# Reshaping a minibinder for a DUF1990 domain-containing protein

The target is a DUF1990 domain-containing protein from Pseudomonadota.

Target sequence: MGGGFGKAIQEIREEKMVRIDIGTDLPCSAEQAAAEVCRPRLLHYVAWPLVVFRPREPATWPERWVPGTYRAGLYLGGVLPVGGQAIVISYPQQAAFALLDDGHGRLIRRWSHLITIEPDGTGGCRYRDRVEIAAGWLTWPVALFAHVFYRYRQYRWRWLVRQGFDYGRFA

Starting minibinder: QYAAADAYYKSLSKEEQKDFDAFFRRYLKENVLGPNVDLEKNPFMYRAQLLSFSPEELRQLWEEDKKKRAAQ

Co-folded model of the target and the binder:
């Protein structure tokens, strides 16, 4: 008893990652989509009301993401507190535009989210969410939530674009 | 809003656009994106940032820069 069983347990622990890599076409220019990604208001909009972010440190977020760490409380459905999240913003030089949130929270030690945007050659753009989450023993529920959450965000994105970037609609 | 920022920039003459671009790249590097970004090699990042500002913000920041240069 040992080698084979111990290896199987170790391999299970090493497979504690959730990966999401999904994209959507947006009928707007890549520059316009990127301009929105640079603003925290987009995050608030596309996650609402599935996840509501309440800034904690700093107490108010800037109008545009500056590289650095932002801390927020997270609320499911706007009412159920599920803990804090650190949002760590940077602008990696890849794709036409990229923004990285290499975040972490109380229960999930790493939640990496890379946004990329590329022109599609027709005046529209391709928006992509690439997510890697170290979920540990929470892999199944986190995987289900993450797959729902990022598809929901992309649905909200397409709605925002169709409404001409009217943030007051559906808010 | 994006049309407004783009329209403001396009309303500038080519000479004014050159001055504005030099100012705004410096502003973004110093105040928004950090010192390690190369906005000449990433024109999409530059334009994305430009479009995220209102015309009033752009005008005000640029006027402040022009005042500082004139005072030197």
């Amino acid at each position: 008893m040992g080698g084979g069983f111990g290896k199987a347990i170790q391999e299970i622990r090493e497979e504690k990652m959730v990966r999401i890599d999904i994209g959507t076409d947006l009928p707007c220019s890549a520059e316009q989509a990127a301009a929105e990604v640079c603003r925290p208001r987009l995050l608030h909009y596309v996650a609402w009301p599935l996840v509501v972010f309440r800034p904690r440190e700093p107490a108010t977020w800037p109008e545009r993401w500056v590289p650095g760490t932002y801390r927020a409380g997270l609320y499911l459905g706007g009412v159920l507190p599920v803990g804090g999240q650190a949002i760590v913003i940077s602008y990696p030089q890849q794709a036409a535009f990229a923004l990285l949130d290499d975040g972490h929270g109380r229960l999930i030690r790493r939640w990496s989210h890379l946004i990329t945007i590329e022109p599609d050659g027709t005046g529209g753009c391709r928006y992509r969410d690439r997510v890697e989450i170290a979920a540990g023993w929470l892999t199944w529920p986190v995987a289900l939530f993450a797959h729902v959450f990022y598809r929901y965000r992309q649905y909200r994105w397409r709605w925002l674009v169709r409404q001409g970037f009217d943030y007051g609609r559906f808010a | 809003q994006y049309a407004a920022a783009d329209a403001y920039y396009k309303s500038l003459s080519k000479e004014e656009q050159k001055d504005f671009d030099a100012f705004f790249r410096r502003y973004l590097k110093e105040n928004v994106l950090g010192p390690n970004v190369d906005l000449e090699k990433n024109p999409f990042m530059y334009r994305a940032q430009l479009l995220s500002f209102s015309p009033e913000e752009l005008r005000q920041l640029w006027e402040e820069d022009k005042k500082k240069r004139a005072a030197q």

All structures and effects described here come from computation, not from laboratory measurement.

## The binder's third helix

The first mutant carries R47K in helix 3. The starting design, our initial parent sequence, cannot be placed reliably on the target, so R47 has no known partners. The swap is predicted to leave stability about the same. Placement stays uncertain with one positive side chain in place of another, and R47 is retained.

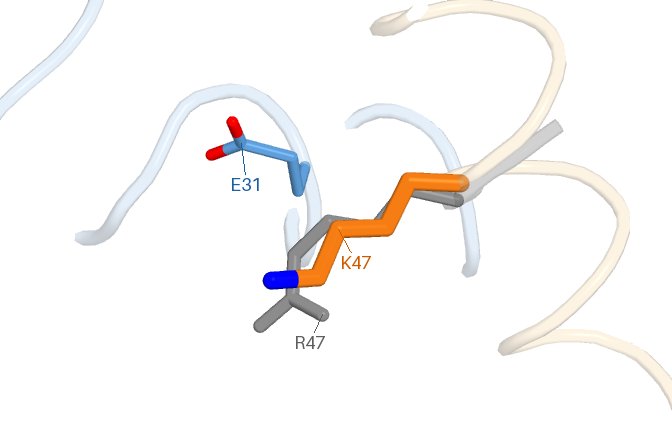
R47K and target E31, with the old side chain in gray, the new one in orange and the target in blue. Dashes in these pictures mark polar contacts in a single prediction; some don't hold up in repeat predictions, and the text doesn't count them.

L51I alters another helix 3 residue whose contacts are unknown. Predicted stability hardly moves, and the parent sequence stands. Shifting the branch point of this hydrophobic side chain does not settle how the proteins meet.

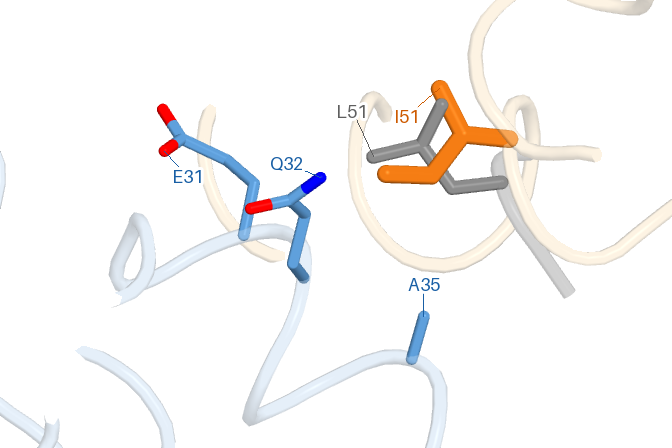
L51I with target E31, Q32 and A35.

F44V+Q49F changes two more residues of the same helix, again without known partners. The pair is predicted to stabilize the complex greatly, and this mutant becomes the parent sequence. A defined binding mode appears: V44 rests against target A30, E31 and A96, and F49 against target C38, R64 and Y91. Valine may fit a shallow site better than phenylalanine, while the new ring at 49 offers a broad nonpolar face, but neither swap can be credited alone.

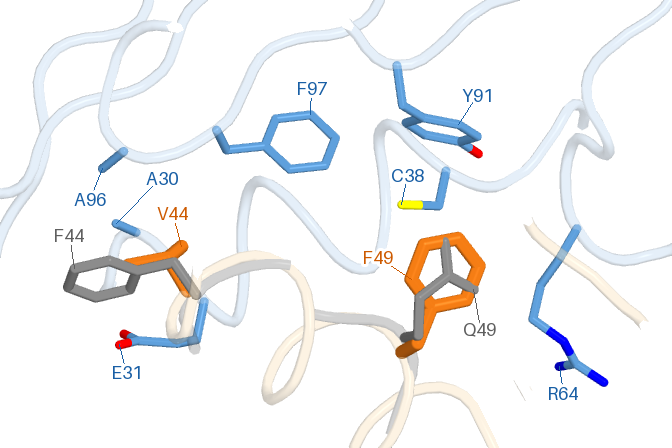
F44V+Q49F with target A30, E31, C38, R64, Y91, A96 and F97.

## The N-terminus and the target helix

In Y2F+N42L+A48R, the original Y2 of helix 1 touches target Q32, loop residue N42 grazes target Q93, A95 and A96, and A48 of helix 3 lies against target A34 and A35. The combination is predicted to destabilize the complex severely and is dropped. The binder no longer docks convincingly. A likely cause is that arginine cannot fit where alanines let two helices approach closely, though the other swaps may contribute.

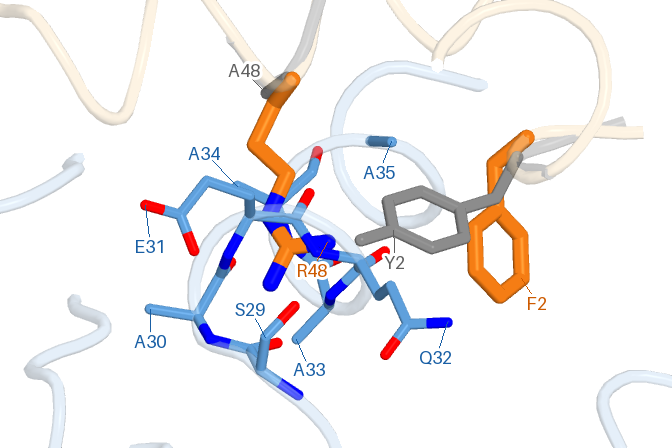
Y2F and A48R laid onto the parent sequence's pose, beside target residues S29 through A35.

Next comes Q1D+Y2H+E64A. Binder Y2 contacts target Q32, whereas the terminal Q1 and E64 of helix 4 have no lasting partners. This mutant is predicted to stabilize the complex, and all three swaps carry forward. H2 keeps Q32, reaches target E36 and F165, and hydrogen-bonds to E36. Binder L51 also gains Q32, while A48 loses A35. Histidine's pairing with a carboxylate is a plausible explanation, although D1 and A64, still without steady contacts, could act indirectly.

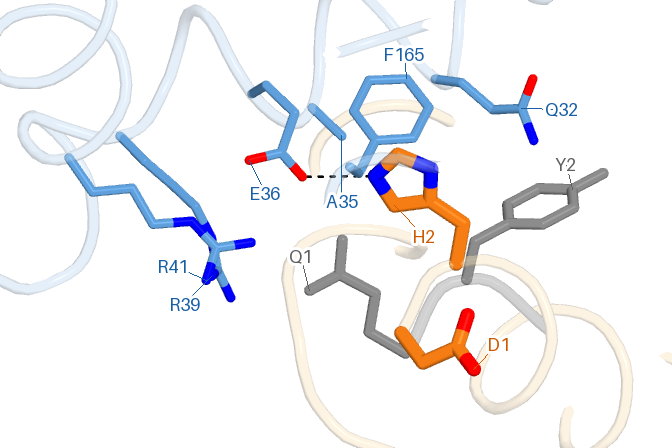
Y2H and Q1D with target Q32, A35, E36, R39, R41 and F165.

## The surface around target R64 and Y91

M45I+S52V changes helix 3, where M45 lies against target Y91 and F97, and S52 touches target A35 and R64 while its backbone hydrogen-bonds to R39 and R64. A large destabilization is predicted, so the parent sequence stays. I45 loses Y91, and V52 loses the bond to R64. Binder A48 regains A35, but the H2–F165 and L51–Q32 contacts disappear. Both new side chains branch close to the backbone, which may disturb how the helix sits.

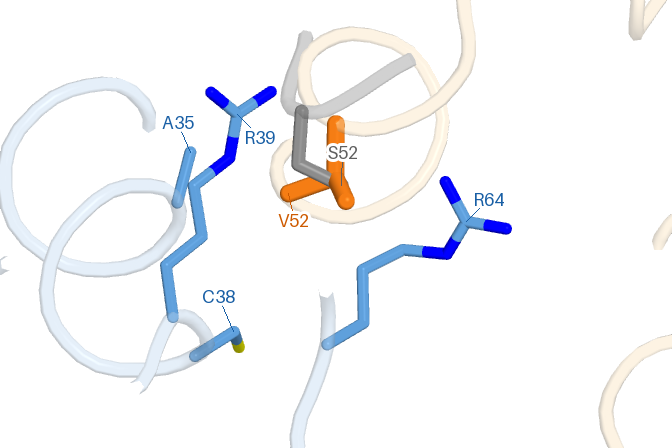
S52V with target A35, C38, R39 and R64.

L33H+S52T+F53V combines another swap at that serine with changes to L33 in helix 2, which contacts target Y91, and loop residue F53, which contacts target R64. The set is predicted to destabilize the complex and is not kept. T52 preserves serine's contacts and V53 still meets R64, but H33 only skims target P67 and Y91. Contacts shift elsewhere too, with H2 again losing F165. Reduced nonpolar cover over Y91 or R64 may be responsible.

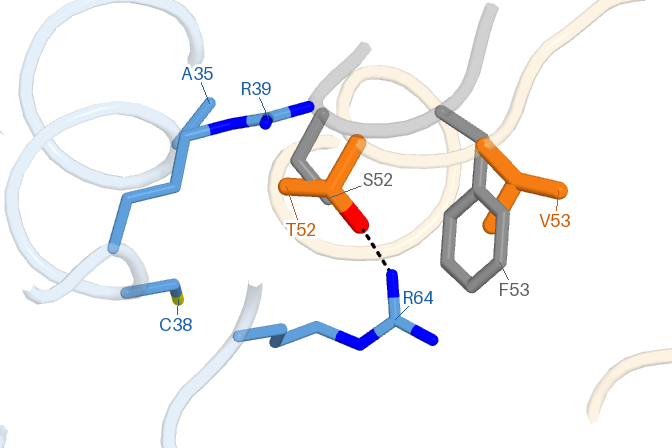
S52T and F53V with target A35, C38, R39 and R64.

Both residues changed in F53L+E57D engage target R64: F53 leans on it, and E57 of helix 4 forms a salt bridge with it despite lying near the negative target E63. The mutant is predicted to destabilize the complex strongly and is discarded. Neither replacement holds a steady contact, and the S52 backbone loses its bond to target R39. Reach probably matters, since aspartate keeps the charge and leucine the hydrophobicity, yet both are shorter than the originals.

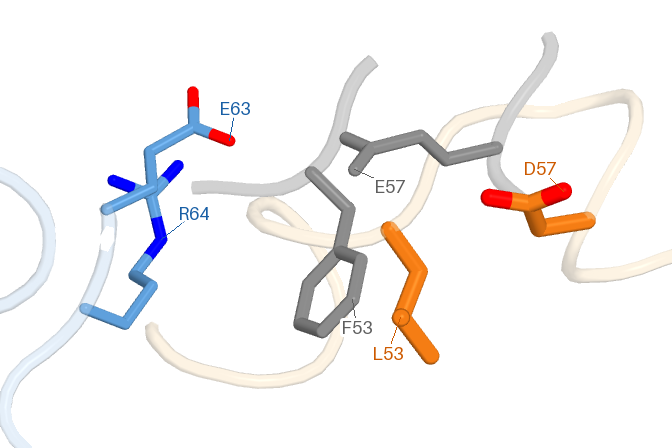
F53L+E57D with target E63 and R64.

## The central helix and the neighboring rim

V32I+V44F enlarges V32 of helix 2, which brushes target W65, V66 and P67, and V44, which sits against target A30, E31 and A96. Together they are predicted to destabilize the complex greatly, and both valines stay. I32 remains marginal. F44 adds target F97 and S52 gains a hydrogen bond to R64, but the H2–F165 and L51–Q32 contacts are lost. The ring may push the binder out of its preferred seating, consistent with the earlier gain when F44 was among the residues replaced.

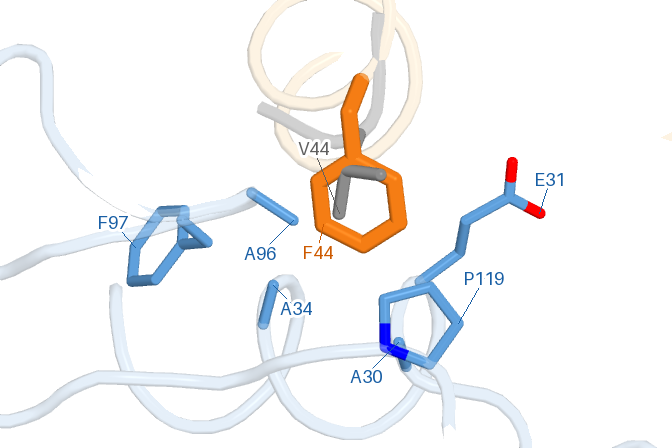
V44F with target A30, E31, A34, A96, F97 and P119.

D38E lengthens a binder loop residue that only just reaches target Q93. The prediction is essentially neutral, and D38 is retained. Glutamate makes the same faint contact with the same charge, so the extra length appears to matter little here.

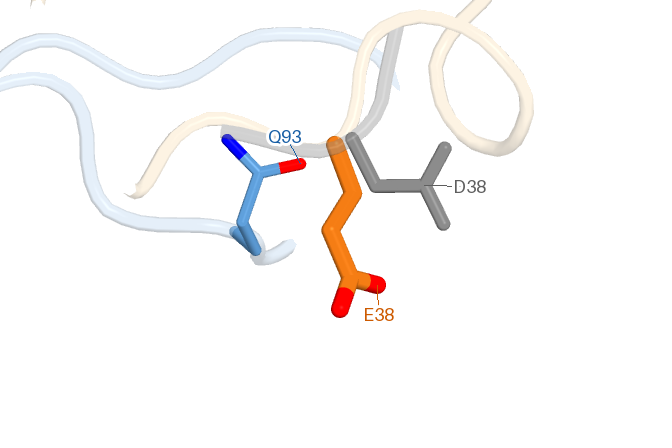
D38E beside target Q93.

Back in helix 3, A48H+F49W replaces the alanine facing target A34 and the phenylalanine lying against target C38, R64 and Y91. This pair is predicted to destabilize the complex sharply and is set aside. No dependable arrangement emerges, so new contacts cannot be assigned. Enlarging adjacent residues in the middle of the interface probably overfills it, though either swap could dominate.

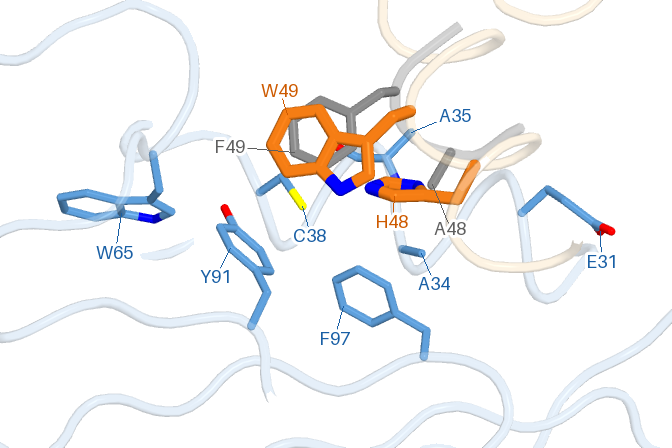
A48H+F49W with target E31, A34, A35, C38, W65, Y91 and F97.

V32K puts a charge where valine lightly touches target W65, V66 and P67. It is predicted neither to stabilize nor to destabilize the complex appreciably, and the parent sequence is unchanged. K32 grazes V66 and P67, binder V37 gains target Q93, and L33 loses Y91. Position 32 seems exposed enough to accept lysine, which also hints that V44F was the costlier half of V32I+V44F.

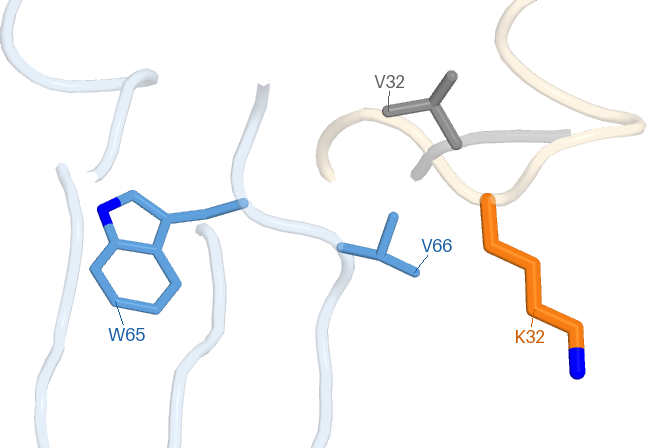
V32K with target W65 and V66.

N42D turns an amide into an acid in the loop before helix 3, where N42 skirts target Q93, A95 and A96. The swap is predicted to destabilize the complex and is not adopted. D42 stays loosely near Q93 and A96 but no longer reaches A95. Partly shielding a charge from water, with no positive partner to compensate, may be the cost.

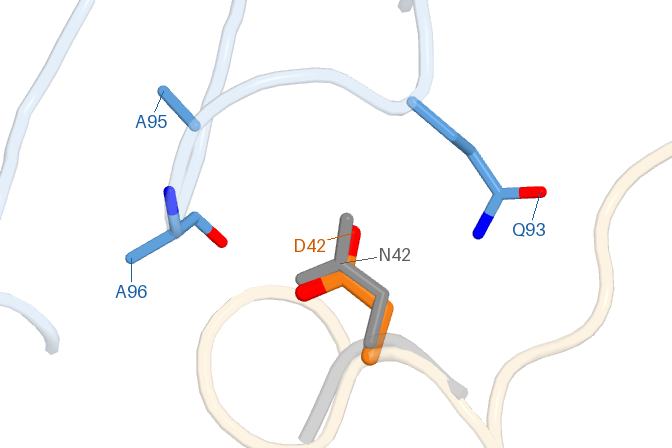
N42D with target Q93, A95 and A96.

## Along the target helix

M45L+L51K+F53Q spans helix 3 and the following loop. In the parent sequence, M45 contacts target Y91 and F97, L51 contacts E31 and Q32, and F53 contacts R64. The mutant is predicted to destabilize the complex heavily and is rejected. L45 and Q53 keep those partners, but K51 merely brushes target E31 and A35. Although binder R47 gains a salt bridge to E31, H2 loses Q32 and E36, including its hydrogen bond. Looser packing along the target helix may outweigh the gains, but no single swap is isolated.

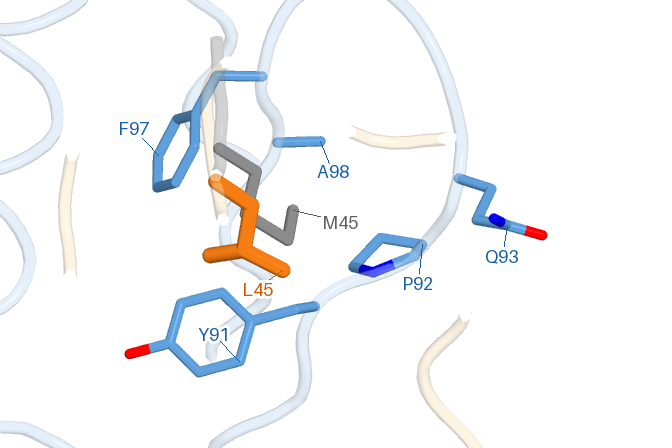
M45L with target Y91, P92, Q93, F97 and A98.

H2K+A48K places lysines where H2 engages target Q32, E36 and F165 and where A48 meets target A34. Strong destabilization is predicted, and neither swap is kept. The binder's position becomes uncertain. Lysine at 2 could in principle pair with E36, but lysine at 48 probably faces the same lack of room as arginine and histidine.

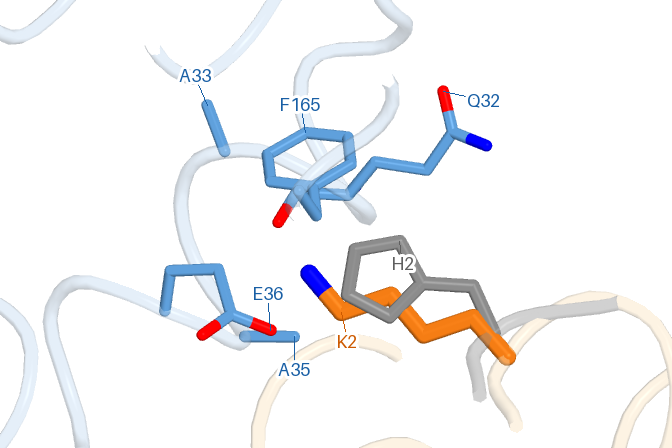
H2K laid onto the parent sequence's pose, with target Q32, A33, A35, E36 and F165.

## The loop facing target Q93

D38S removes the charge from the binder aspartate that lightly contacts target Q93. It is predicted to destabilize the complex, so D38 stays. Serine still grazes Q93, while farther away A48 gains A35 and the H2–F165 and L51–Q32 contacts lapse. The local contacts do not explain the result. Since glutamate is tolerated, a negative charge may help the loop's shape or the overall electrostatics.

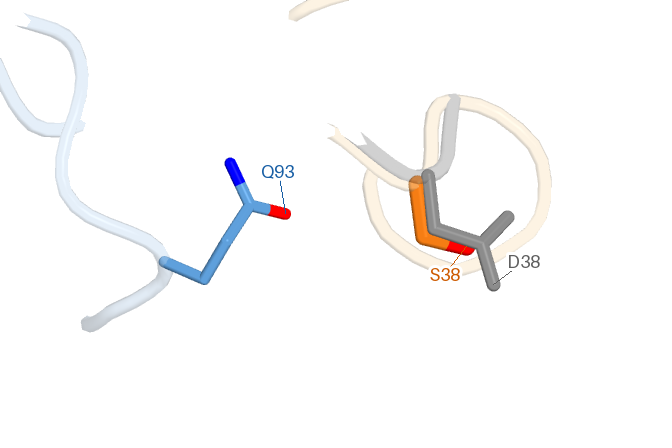
D38S beside target Q93.

N42L, now on its own, replaces the asparagine lying loosely against target Q93, A95 and A96. The swap is predicted to stabilize the complex and enters the parent sequence. L42 makes a firmer contact with Q93. A nonpolar side chain probably suits this spot better than a polar one, in line with the N42D result. The same swap was part of Y2F+N42L+A48R, showing how a poor combination can hide a useful change.

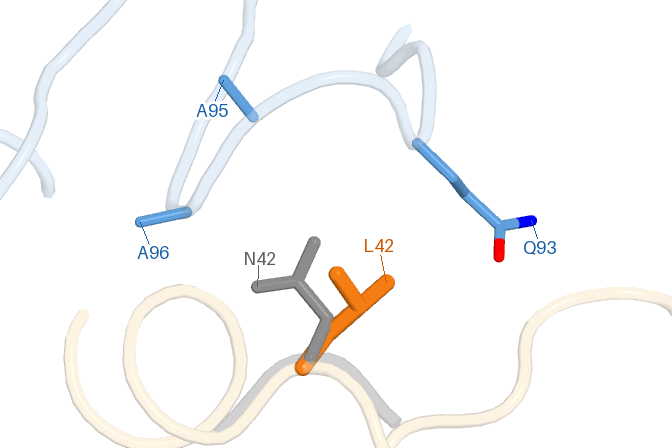
N42L with target Q93, A95 and A96.

L42V+A48Q+L51Y shortens the leucine on target Q93 and enlarges both A48, now against target A34 and F97, and L51, against target E31 and Q32. The trio is predicted to destabilize the complex greatly and is not carried forward. The binder again lacks a trustworthy placement. Crowding at 48 is the recurring suspect, although lost reach at 42 or added bulk at 51 could contribute.

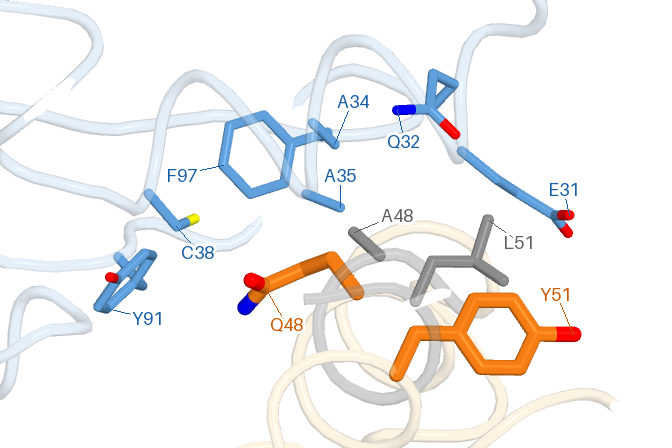
A48Q and L51Y with target E31, Q32, A34, A35, C38, Y91 and F97.

## The interface as a whole

The best design carries Q1D+Y2H+N42L+F44V+Q49F+E64A. Together these swaps are predicted to stabilize the complex greatly relative to the start, and the interface is modelled with confidence.

Final sequence: DHAAADAYYKSLSKEEQKDFDAFFRRYLKENVLGPNVDLEKLPVMYRAFLLSFSPEELRQLWEADKKKRAAQ

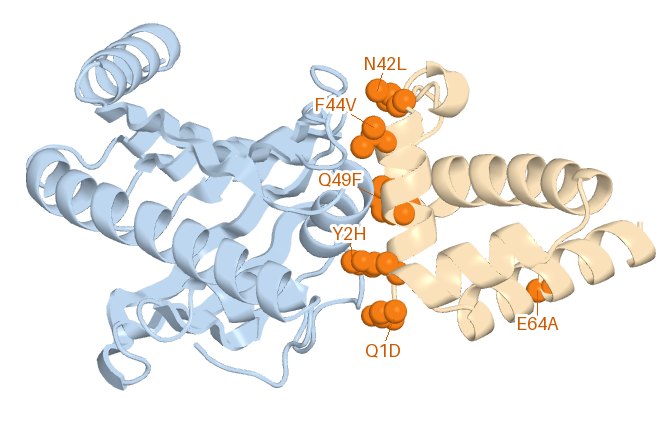
The final complex, with the target in pale blue, the binder in pale orange and side chains that differ from the start as orange spheres.

The predictions favor a closely fitted, largely nonpolar face on binder helix 3. It has a compact valine at 44 against target A30, E31, A96 and P119, methionine at 45 against Y91 and F97, alanine at 48 against A34 and F97, phenylalanine at 49 against C38 and Y91, and leucine at 51 against E31 and Q32. A small serine at 52 lies close enough for its backbone to hydrogen-bond to target R39 and R64.

Around that face, the favored binder offers histidine at 2 to hydrogen-bond with target E36, and an aromatic F53 and a long, acidic E57 to hold target R64. Leucines at 33 and 42 cover target Y91 and Q93, respectively. Either acidic residue serves at 38, and position 32 accepts valine or lysine.

The predictions argue against aspartate at 42 and serine at 38, each tested alone. Evidence from combined swaps also discourages a large ring at 44, isoleucine at 45 together with valine at 52, and shorter side chains around target R64. The most consistent warning concerns binder position 48: every mutant that enlarges this alanine, always alongside other swaps, loses its defined binding mode.